# Fitting a minibinder to MraZ

The starting design is a helical minibinder of 66 residues, set against MraZ, a transcriptional regulator from Pseudomonadota. Its third helix supplies most of the interface, with support from the second helix and nearby loops. Nothing here comes from a binding experiment: every structure and every effect is predicted.

Target sequence: MLLGSHSINMDSKGRIAIPTRVREQLNEMCGGRIVVTAHPREFCVIIYPQPYWDEILPKIIALPDTHRESSKMKRLMMGHVLSFDLDASGRVSLSSSLREYGKLTKKLKLIGQGNKLELWGEEAWNAWMDEPDDGEMPEEMRSLTI

Starting binder: GLSKEQIRRAVELIRSDKPNGKFYRLLRAEGFTPEQIDAIQNATAAVDEDEFDDDDFDAVLREVRQ

Structure prediction before any mutation:
């Protein structure tokens, strides 16, 4: 399971280094095979283990082309795909379009989300976390004992 | 611990444009821990390629020798 947050830096060439502990988890989950793409609802980048991407891709393809929201999700997620086989260095080179979409800066946050990771600009992440709640809580959240 | 010369060589290896993961194995064999290698990678990424100076290197030394 991919959990926790990591502060990392992107170099001037758009490369990041996946932290060793995260890389080890990815090696166990997927042999270091990952897919990187645009998040459809936030200005950030998603990193999927290949098997999880393989599960969700058919569902994305099946979304109707007749709805703007569905079409946008398909274009963002399928149009920004990069695939990597991580080596021991854990280096990933992000395309300029993906960096631009995700509004990625030199300072980044890499966030575990269970079966995937999110990559955010550090300031954007802090701002997102600092925003007040909009008041309505889903039932699933309301019934959750922590 | 690691000598200043070992850490400087590690910085040079990591900053090269053509790592294929080989530097990781070399540094592990020289006694660098995974955490030390992460720290060097992250610190060197924070600085533009042509702006890495002695102050930046001293910061790497402090991180690695902690």
């Amino acid at each position: 399971m991919l959990l926790g947050s990591h502060s990392i830096n992107m170099d001037s060439k758009g490369r990041i280094a996946i932290p060793t502990r995260v890389r080890e988890q990815l090696n166990e989950m997927c042999g270091g095979r990952i897919v990187v793409t645009a998040h459809p609802r936030e200005f950030c980048v998603i990193i999927y283990p290949q098997p999880y991407w393989d599960e969700i891709l058919p569902k994305i393809i099946a979304l109707p082309d007749t709805h703007r929201e569905s079409s946008k999700m398909k274009r963002l997620m399928m149009g920004h795909v990069l695939s990597f086989d991580l080596d021991a260095s854990g280096r990933v080179s992000l395309s300029s379009s993906l960096r631009e979409y995700g509004k990625l800066t030199k300072k980044l946050k890499l966030i575990g989300q269970g079966n995937k990771l999110e990559l955010w600009g550090e300031e954007a992440w802090n701002a997102w976390m600092d925003e007040p709640d909009d008041g309505e809580m889903p039932e699933e959240m309301r019934s959750l004992t922590i | 611990g690691l000598s200043k010369e070992q850490i400087r060589r590690a910085v040079e290896l990591i900053r090269s444009d053509k790592p294929n993961g080989k530097f990781y194995r070399l540094l592990r064999a020289e006694g660098f821990t995974p955490e030390q290698i992460d720290a060097i990678q992250n610190a060197t990424a924070a600085v533009d390629e042509d702006e890495f100076d002695d102050d930046d290197f001293d910061a790497v030394l402090r991180e690695v020798r902690q």

Along binder helix 3, Pro34, Glu35 and Asp38 meet the target around Thr20 and Arg21, while Gln41, Asn42 and Ala45 lie against strands carrying target Ile8, Asn9 and Ala17. On helix 2, Phe23 and Tyr24 rest on a target loop at Ala88 and Ser89. Each step mutates the best binder so far, called the incumbent, which stays in place unless beaten.

## Helix 3 and the flanking loops

Q: In step 1, what comes of changing aspartate 17 to arginine and glutamate 49 to proline?

A: The pair is predicted to weaken binding. Asp17 only grazes target Arg15, but Glu49 forms a salt bridge with target Lys13, which proline cannot make. The variant has no reliable pose, so its contacts are unknown.

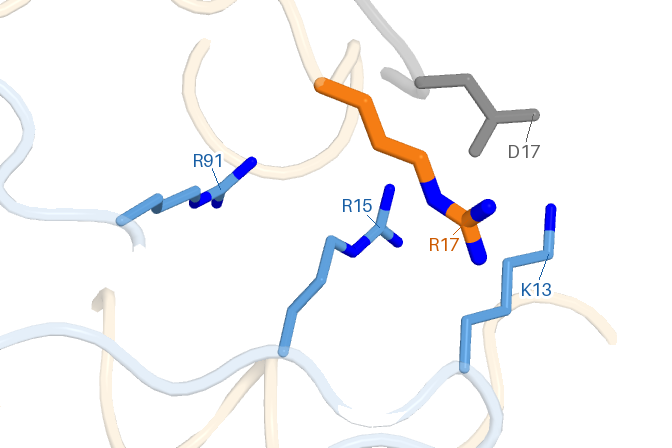
Aspartate 17 to arginine near target Lys13, Arg15 and Arg91, with the old side chain gray, the new one orange and target residues blue. In every panel, a dashed line is a polar contact in that particular model; the text counts only contacts that most of the models share.

Q: Step 2 takes proline 34 to glutamine and alanine 46 to tryptophan. What follows?

A: The predicted effect is negative. Pro34 rests on target Thr20, and the Ala46 backbone hydrogen-bonds to target Lys106. With the variant's placement uncertain, these contacts don't explain the loss.

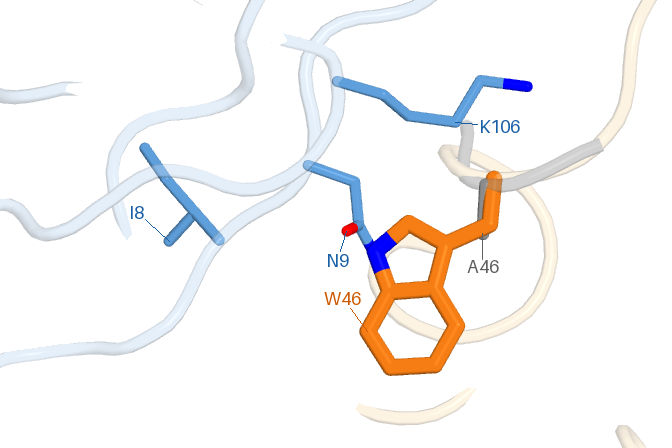
Alanine 46 to tryptophan, overlaid on the incumbent's pose near target Ile8, Asn9 and Lys106.

Q: How does step 3 fare, with proline 19 to lysine, proline 34 to valine, glutamate 35 to arginine and aspartate 38 to glutamate?

A: It is computed to be unfavorable. No dependable pose emerges, but reversing the charge that pairs with target Arg21 may contribute, as may lengthening the side chain that hydrogen-bonds to target Thr20.

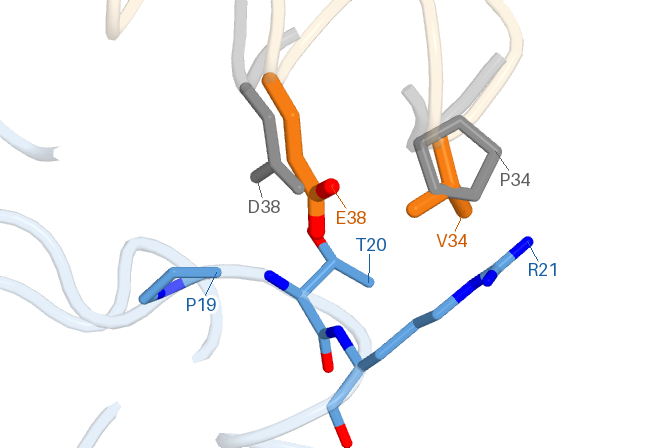
Aspartate 38 to glutamate and proline 34 to valine, overlaid on the incumbent's pose near target Pro19, Thr20 and Arg21.

Q: What about step 4, phenylalanine 23 to serine and asparagine 42 to alanine?

A: This is expected to hurt. Phe23 leans on target Ser89, and Asn42 on target Ile8 and Asn9. Smaller residues plausibly give up that packing, though the new arrangement is unresolved.

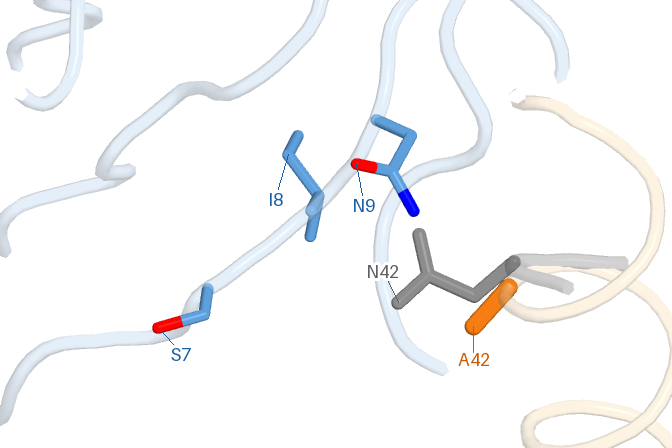
Asparagine 42 to alanine, overlaid on the incumbent's pose near target Ser7, Ile8 and Asn9.

Q: Step 5 changes proline 19 to aspartate, glycine 21 to tyrosine, phenylalanine 23 to asparagine and proline 34 to threonine. What happens?

A: The set is predicted to impair binding. The Gly21 backbone hydrogen-bonds to target Asp87, and replacing both glycine and proline could reshape this binder loop. The model is too uncertain to confirm that.

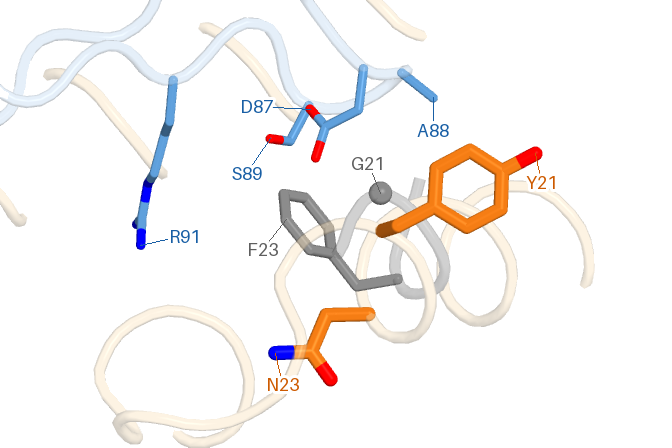
Glycine 21 to tyrosine and phenylalanine 23 to asparagine, beside target Asp87, Ala88 and Ser89.

Q: And step 6, asparagine 20 to histidine with aspartate 38 to threonine?

A: Binding is predicted to weaken. Asn20 merely brushes target Asp87, whereas Asp38 hydrogen-bonds to both backbone and side chain of target Thr20. Losing that carboxylate seems the likelier cause, although the variant cannot be placed reliably.

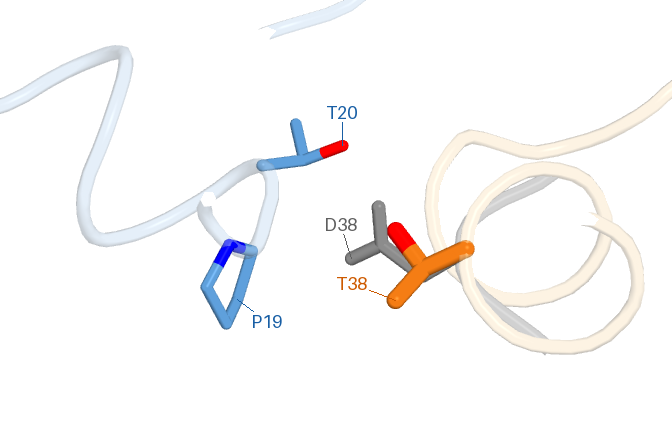
Aspartate 38 to threonine, overlaid on the incumbent's pose near target Pro19 and Thr20.

Q: Step 7 combines isoleucine 14 to tryptophan, asparagine 20 to lysine, asparagine 42 to methionine and glutamate 49 to tyrosine. With what result?

A: The predicted effect is negative. The side chains that bond to target Asn9 and Lys13 are both replaced, but without a trustworthy pose the cause stays open.

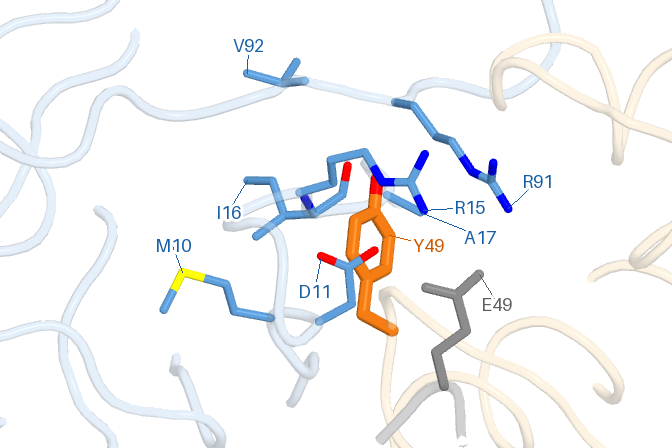
Glutamate 49 to tyrosine, overlaid on the incumbent's pose with target Asp11, Arg15 and Arg91.

## The target's strands and the Ser89 loop

Q: What does step 8 do, taking asparagine 42 to glutamine and alanine 45 to phenylalanine?

A: It is predicted to strengthen binding greatly, and becomes the incumbent. Gln42, one methylene longer, keeps the hydrogen bonds to target Asn9 and also reaches the backbone of target Ala17. Where alanine touches only target Asn9 and Asp11, Phe45 also covers target Arg15, Ile16, Ala17 and Arg91.

Elsewhere, binder Gln41 gains a hydrogen bond to target Arg91, binder Asp48 approaches the like-charged target Asp11, and binder Glu49 loses its salt bridge. Fuller coverage of the strands probably outweighs the costs, though neither mutation is tested alone.

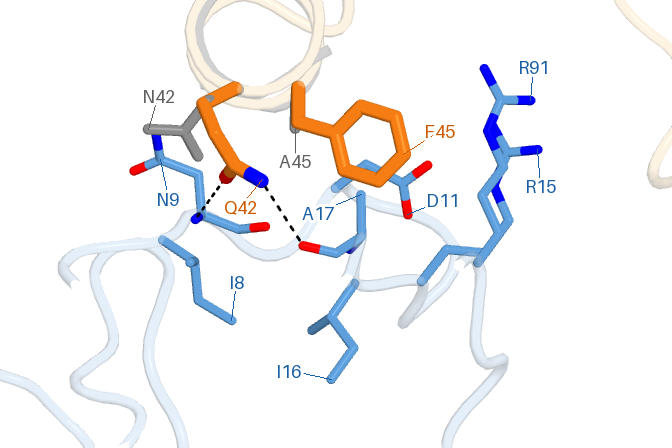
Alanine 45 to phenylalanine and asparagine 42 to glutamine, among target Asn9, Arg15, Ala17 and Arg91.

Q: Step 9 changes asparagine 20, glycine 21 and phenylalanine 23 to aspartate, and tyrosine 24 to phenylalanine. How does it compare?

A: Predicted binding is about the same, so the incumbent stays. Position 23 loses its hold on target Ser89, and Asp21 sits near the negative target Asp87. New contacts may compensate: Phe24 reaches target Ser89, and binder Asp17 pairs with target Lys13.

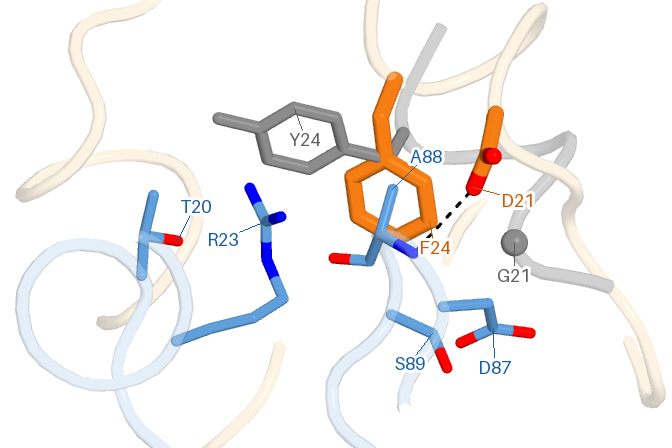
Tyrosine 24 to phenylalanine and glycine 21 to aspartate, near target Asp87, Ala88 and Ser89.

Q: What if step 10 pairs phenylalanine 23 to aspartate with alanine 46 to valine?

A: This is computed to be strongly unfavorable. Asp23 again leaves target Ser89, Val46 touches target Asn9 as alanine does, and the binder's Phe45 backbone loses its bond to target Lys106. Since step 9 tolerates Asp23, either valine or the missing compensation could be responsible.

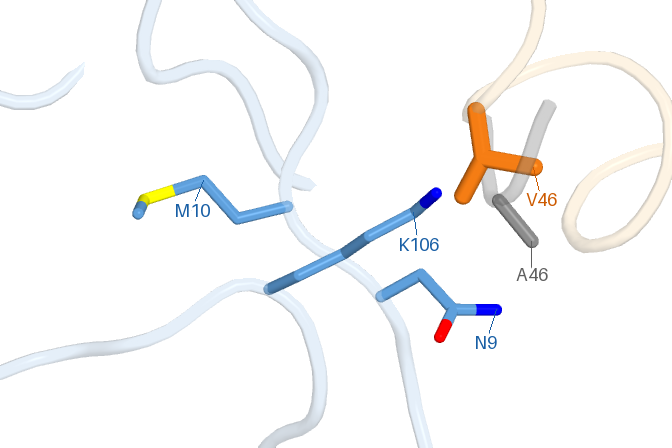
Alanine 46 to valine, beside target Asn9, Met10 and Lys106.

Q: Where does step 11 lead, with glutamine 41 to methionine and alanine 46 to arginine?

A: It is expected to hurt badly. Met41 stays against target Ala17 but loses the hydrogen bonds to target Ser89 and Arg91. Arg46 still touches target Asn9, and its backbone bonds to target Lys106. The lost bonds or the added bulk might matter; this step cannot separate them.

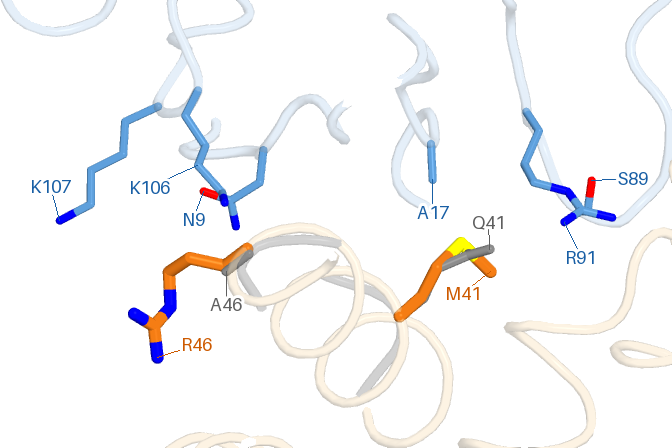
Glutamine 41 to methionine and alanine 46 to arginine, with target Asn9, Ala17, Arg91 and Lys106.

## Along helix 3, from target Arg21 to the strands

Q: Step 12 brings arginine 25 to aspartate, proline 34 to glycine, glutamate 35 to aspartate and aspartate 56 to methionine. What is the effect?

A: The set is predicted to improve binding, and all four mutations carry forward. Glu35 has no steady partner in the outgoing incumbent, whereas Asp35 forms a salt bridge with target Arg21. Gly34 hardly reaches target Thr20, which now hydrogen-bonds to binder Tyr24. These polar contacts may explain the gain, but positions 25 and 56, without steady target contacts, could act indirectly.

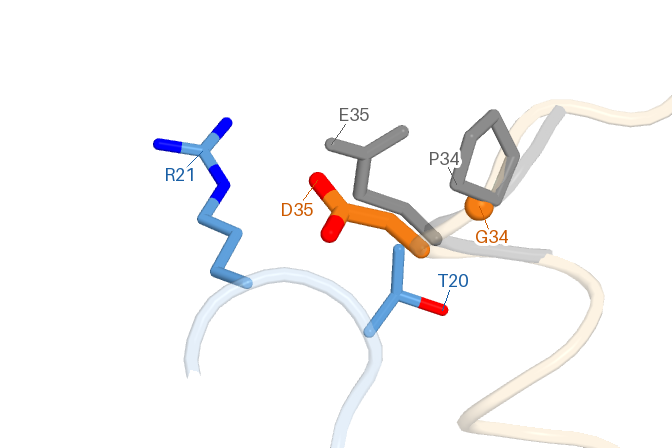
Proline 34 to glycine and glutamate 35 to aspartate, beside target Thr20 and Arg21.

Q: How about step 13, glutamine 41 to leucine and phenylalanine 45 to leucine?

A: The predicted effect is neutral, and the incumbent remains. Leu41 gives up hydrogen bonds but lies against target Ala17 and Arg91, the residues that Leu45 no longer reaches. Together, the leucines seem to cover much the same surface.

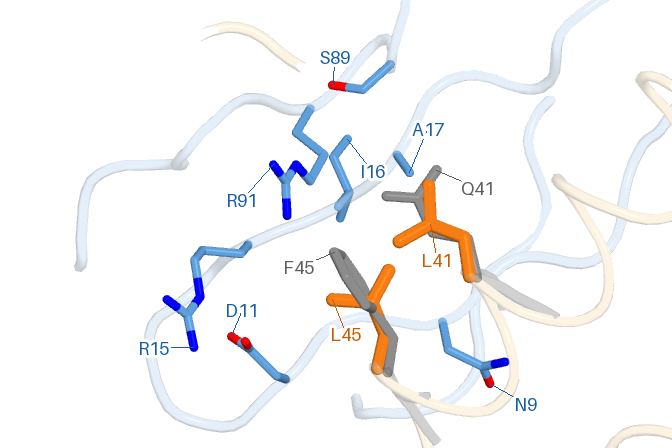
Phenylalanine 45 and glutamine 41 to leucine, among target Arg15, Ile16, Ala17 and Arg91.

Q: Step 14 takes aspartate 17 to methionine, glycine 21 to tyrosine, glutamine 41 to asparagine and glutamine 42 to lysine. What results?

A: Binding is predicted to weaken sharply. Positions 17 and 21 only skim the target, while both glutamines hydrogen-bond to its backbone. That makes the glutamine mutations the likelier culprits, though no reliable pose is available.

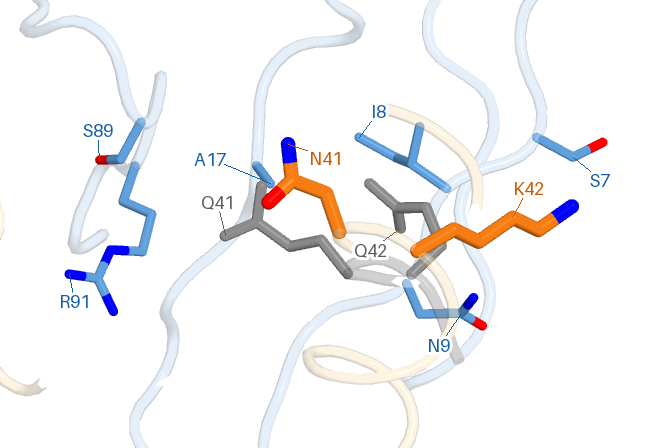
Glutamine 42 to lysine and glutamine 41 to asparagine, near target Asn9, Ala17 and Ser89.

Q: What of step 15: phenylalanine 23 to leucine, aspartate 35 to valine, aspartate 38 to proline and phenylalanine 45 to leucine?

A: The predicted effect is strongly negative. Both leucines retain most of the packing, but Val35 loses the salt bridge to target Arg21 and Pro38 the hydrogen bonds to target Thr20. Those losses probably dominate, and proline may also distort the helix.

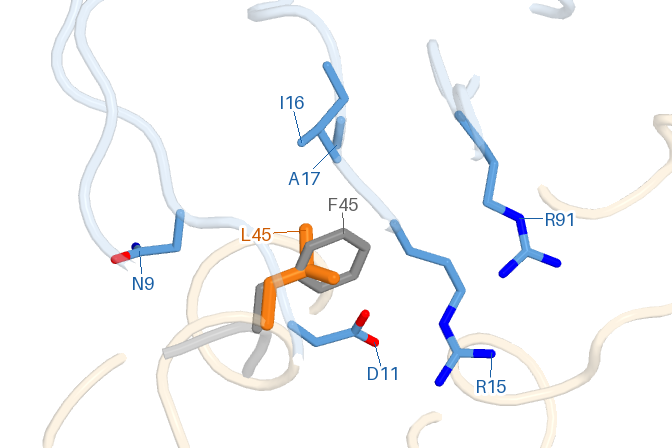
Phenylalanine 45 to leucine, with target Asn9, Asp11, Arg15 and Ala17.

## The glutamine pair and its neighbors

Q: In step 16, how do glutamine 41 to tryptophan and glutamine 42 to alanine fare?

A: They are computed to be highly unfavorable. Alanine cannot reproduce the Gln42 side-chain bonds to target Asn9 and Ala17, and tryptophan may crowd the site. The variant's own contacts remain uncertain.

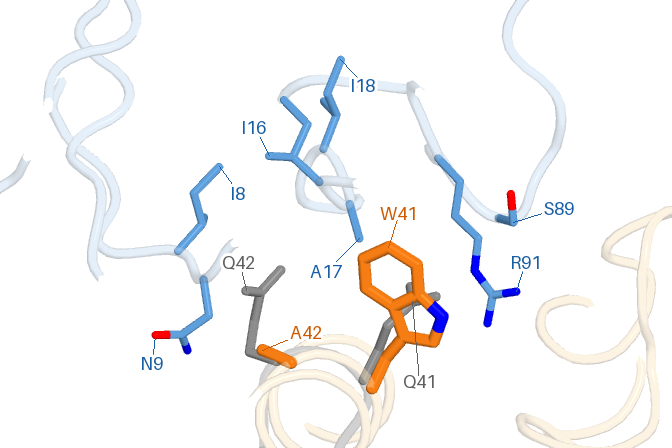
Glutamine 41 to tryptophan and glutamine 42 to alanine, overlaid on the incumbent's pose near target Asn9, Ala17 and Ser89.

Q: And step 17, aspartate 35 to lysine with glutamine 42 to glutamate?

A: The pair is predicted to impair binding severely. Lys35 forfeits the salt bridge to target Arg21. Glu42 still bonds to target Asn9 but loses the backbone of target Ala17, perhaps because a carboxylate lacks glutamine's hydrogen-bond donor.

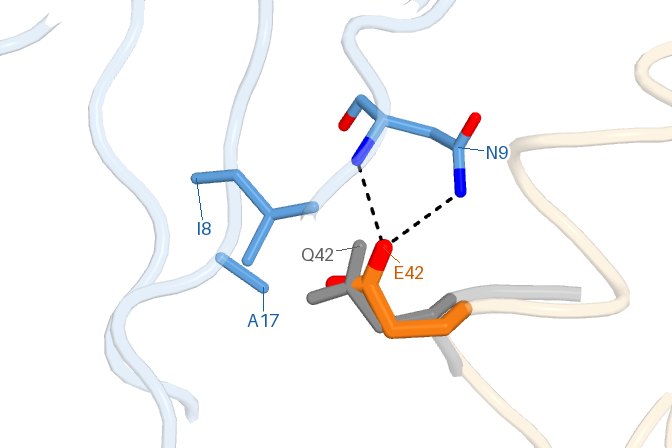
Glutamine 42 to glutamate, beside target Ile8, Asn9 and Ala17.

Q: Step 18 changes tyrosine 24 to arginine and glutamine 41 to lysine. What happens?

A: This is expected to hurt greatly. Tyr24 touches target Arg23 and Gln41 bonds to target Arg91, so both new positive charges could meet repulsion. The pose is too doubtful to tell.

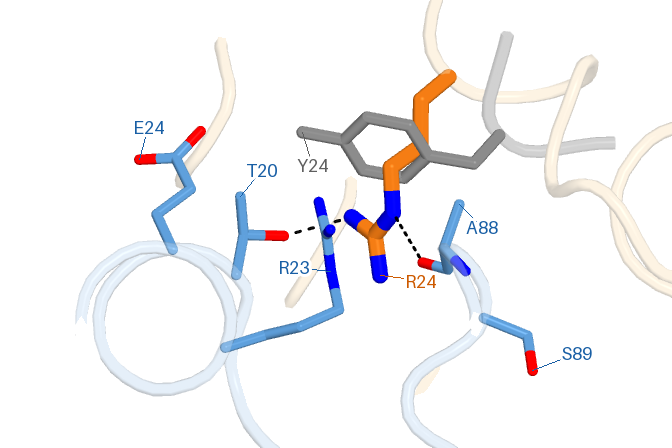
Tyrosine 24 to arginine, near target Thr20, Arg23 and Ala88.

## The whole interface

The best design is that of step 12. It carries Gln42 and Phe45 from step 8, plus Asp25, Gly34, Asp35 and Met56. Its interface is modelled with confidence, and it is predicted to bind far better than the start.

Final binder: GLSKEQIRRAVELIRSDKPNGKFYDLLRAEGFTGDQIDAIQQATFAVDEDEFDDDMFDAVLREVRQ

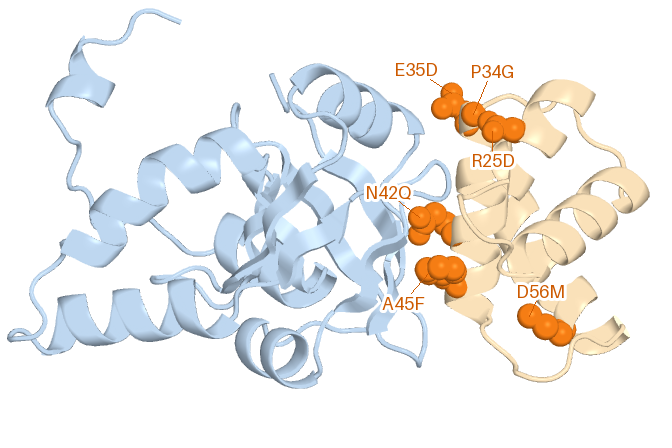
The final complex, with the target pale blue, the binder pale orange and side chains that differ from the start as orange spheres.

Because mutations always come in groups, single-position preferences are inferences. Over the target's strands, the predictions favor glutamine at binder position 42 for backbone hydrogen bonds, and a large hydrophobic residue at 45. Gln41 with Phe45 serves about as well as leucine at both. They also favor aspartates at binder positions 35 and 38, facing target Arg21 and Thr20. Binder Phe23 and Tyr24 add packing on the target's Ser89 loop, where some substitution is tolerated.

The predictions argue against positive charge at binder positions 24, 35, 41 and 42, replacing Asp38, trimming position 42 to alanine, and enlarging Ala46.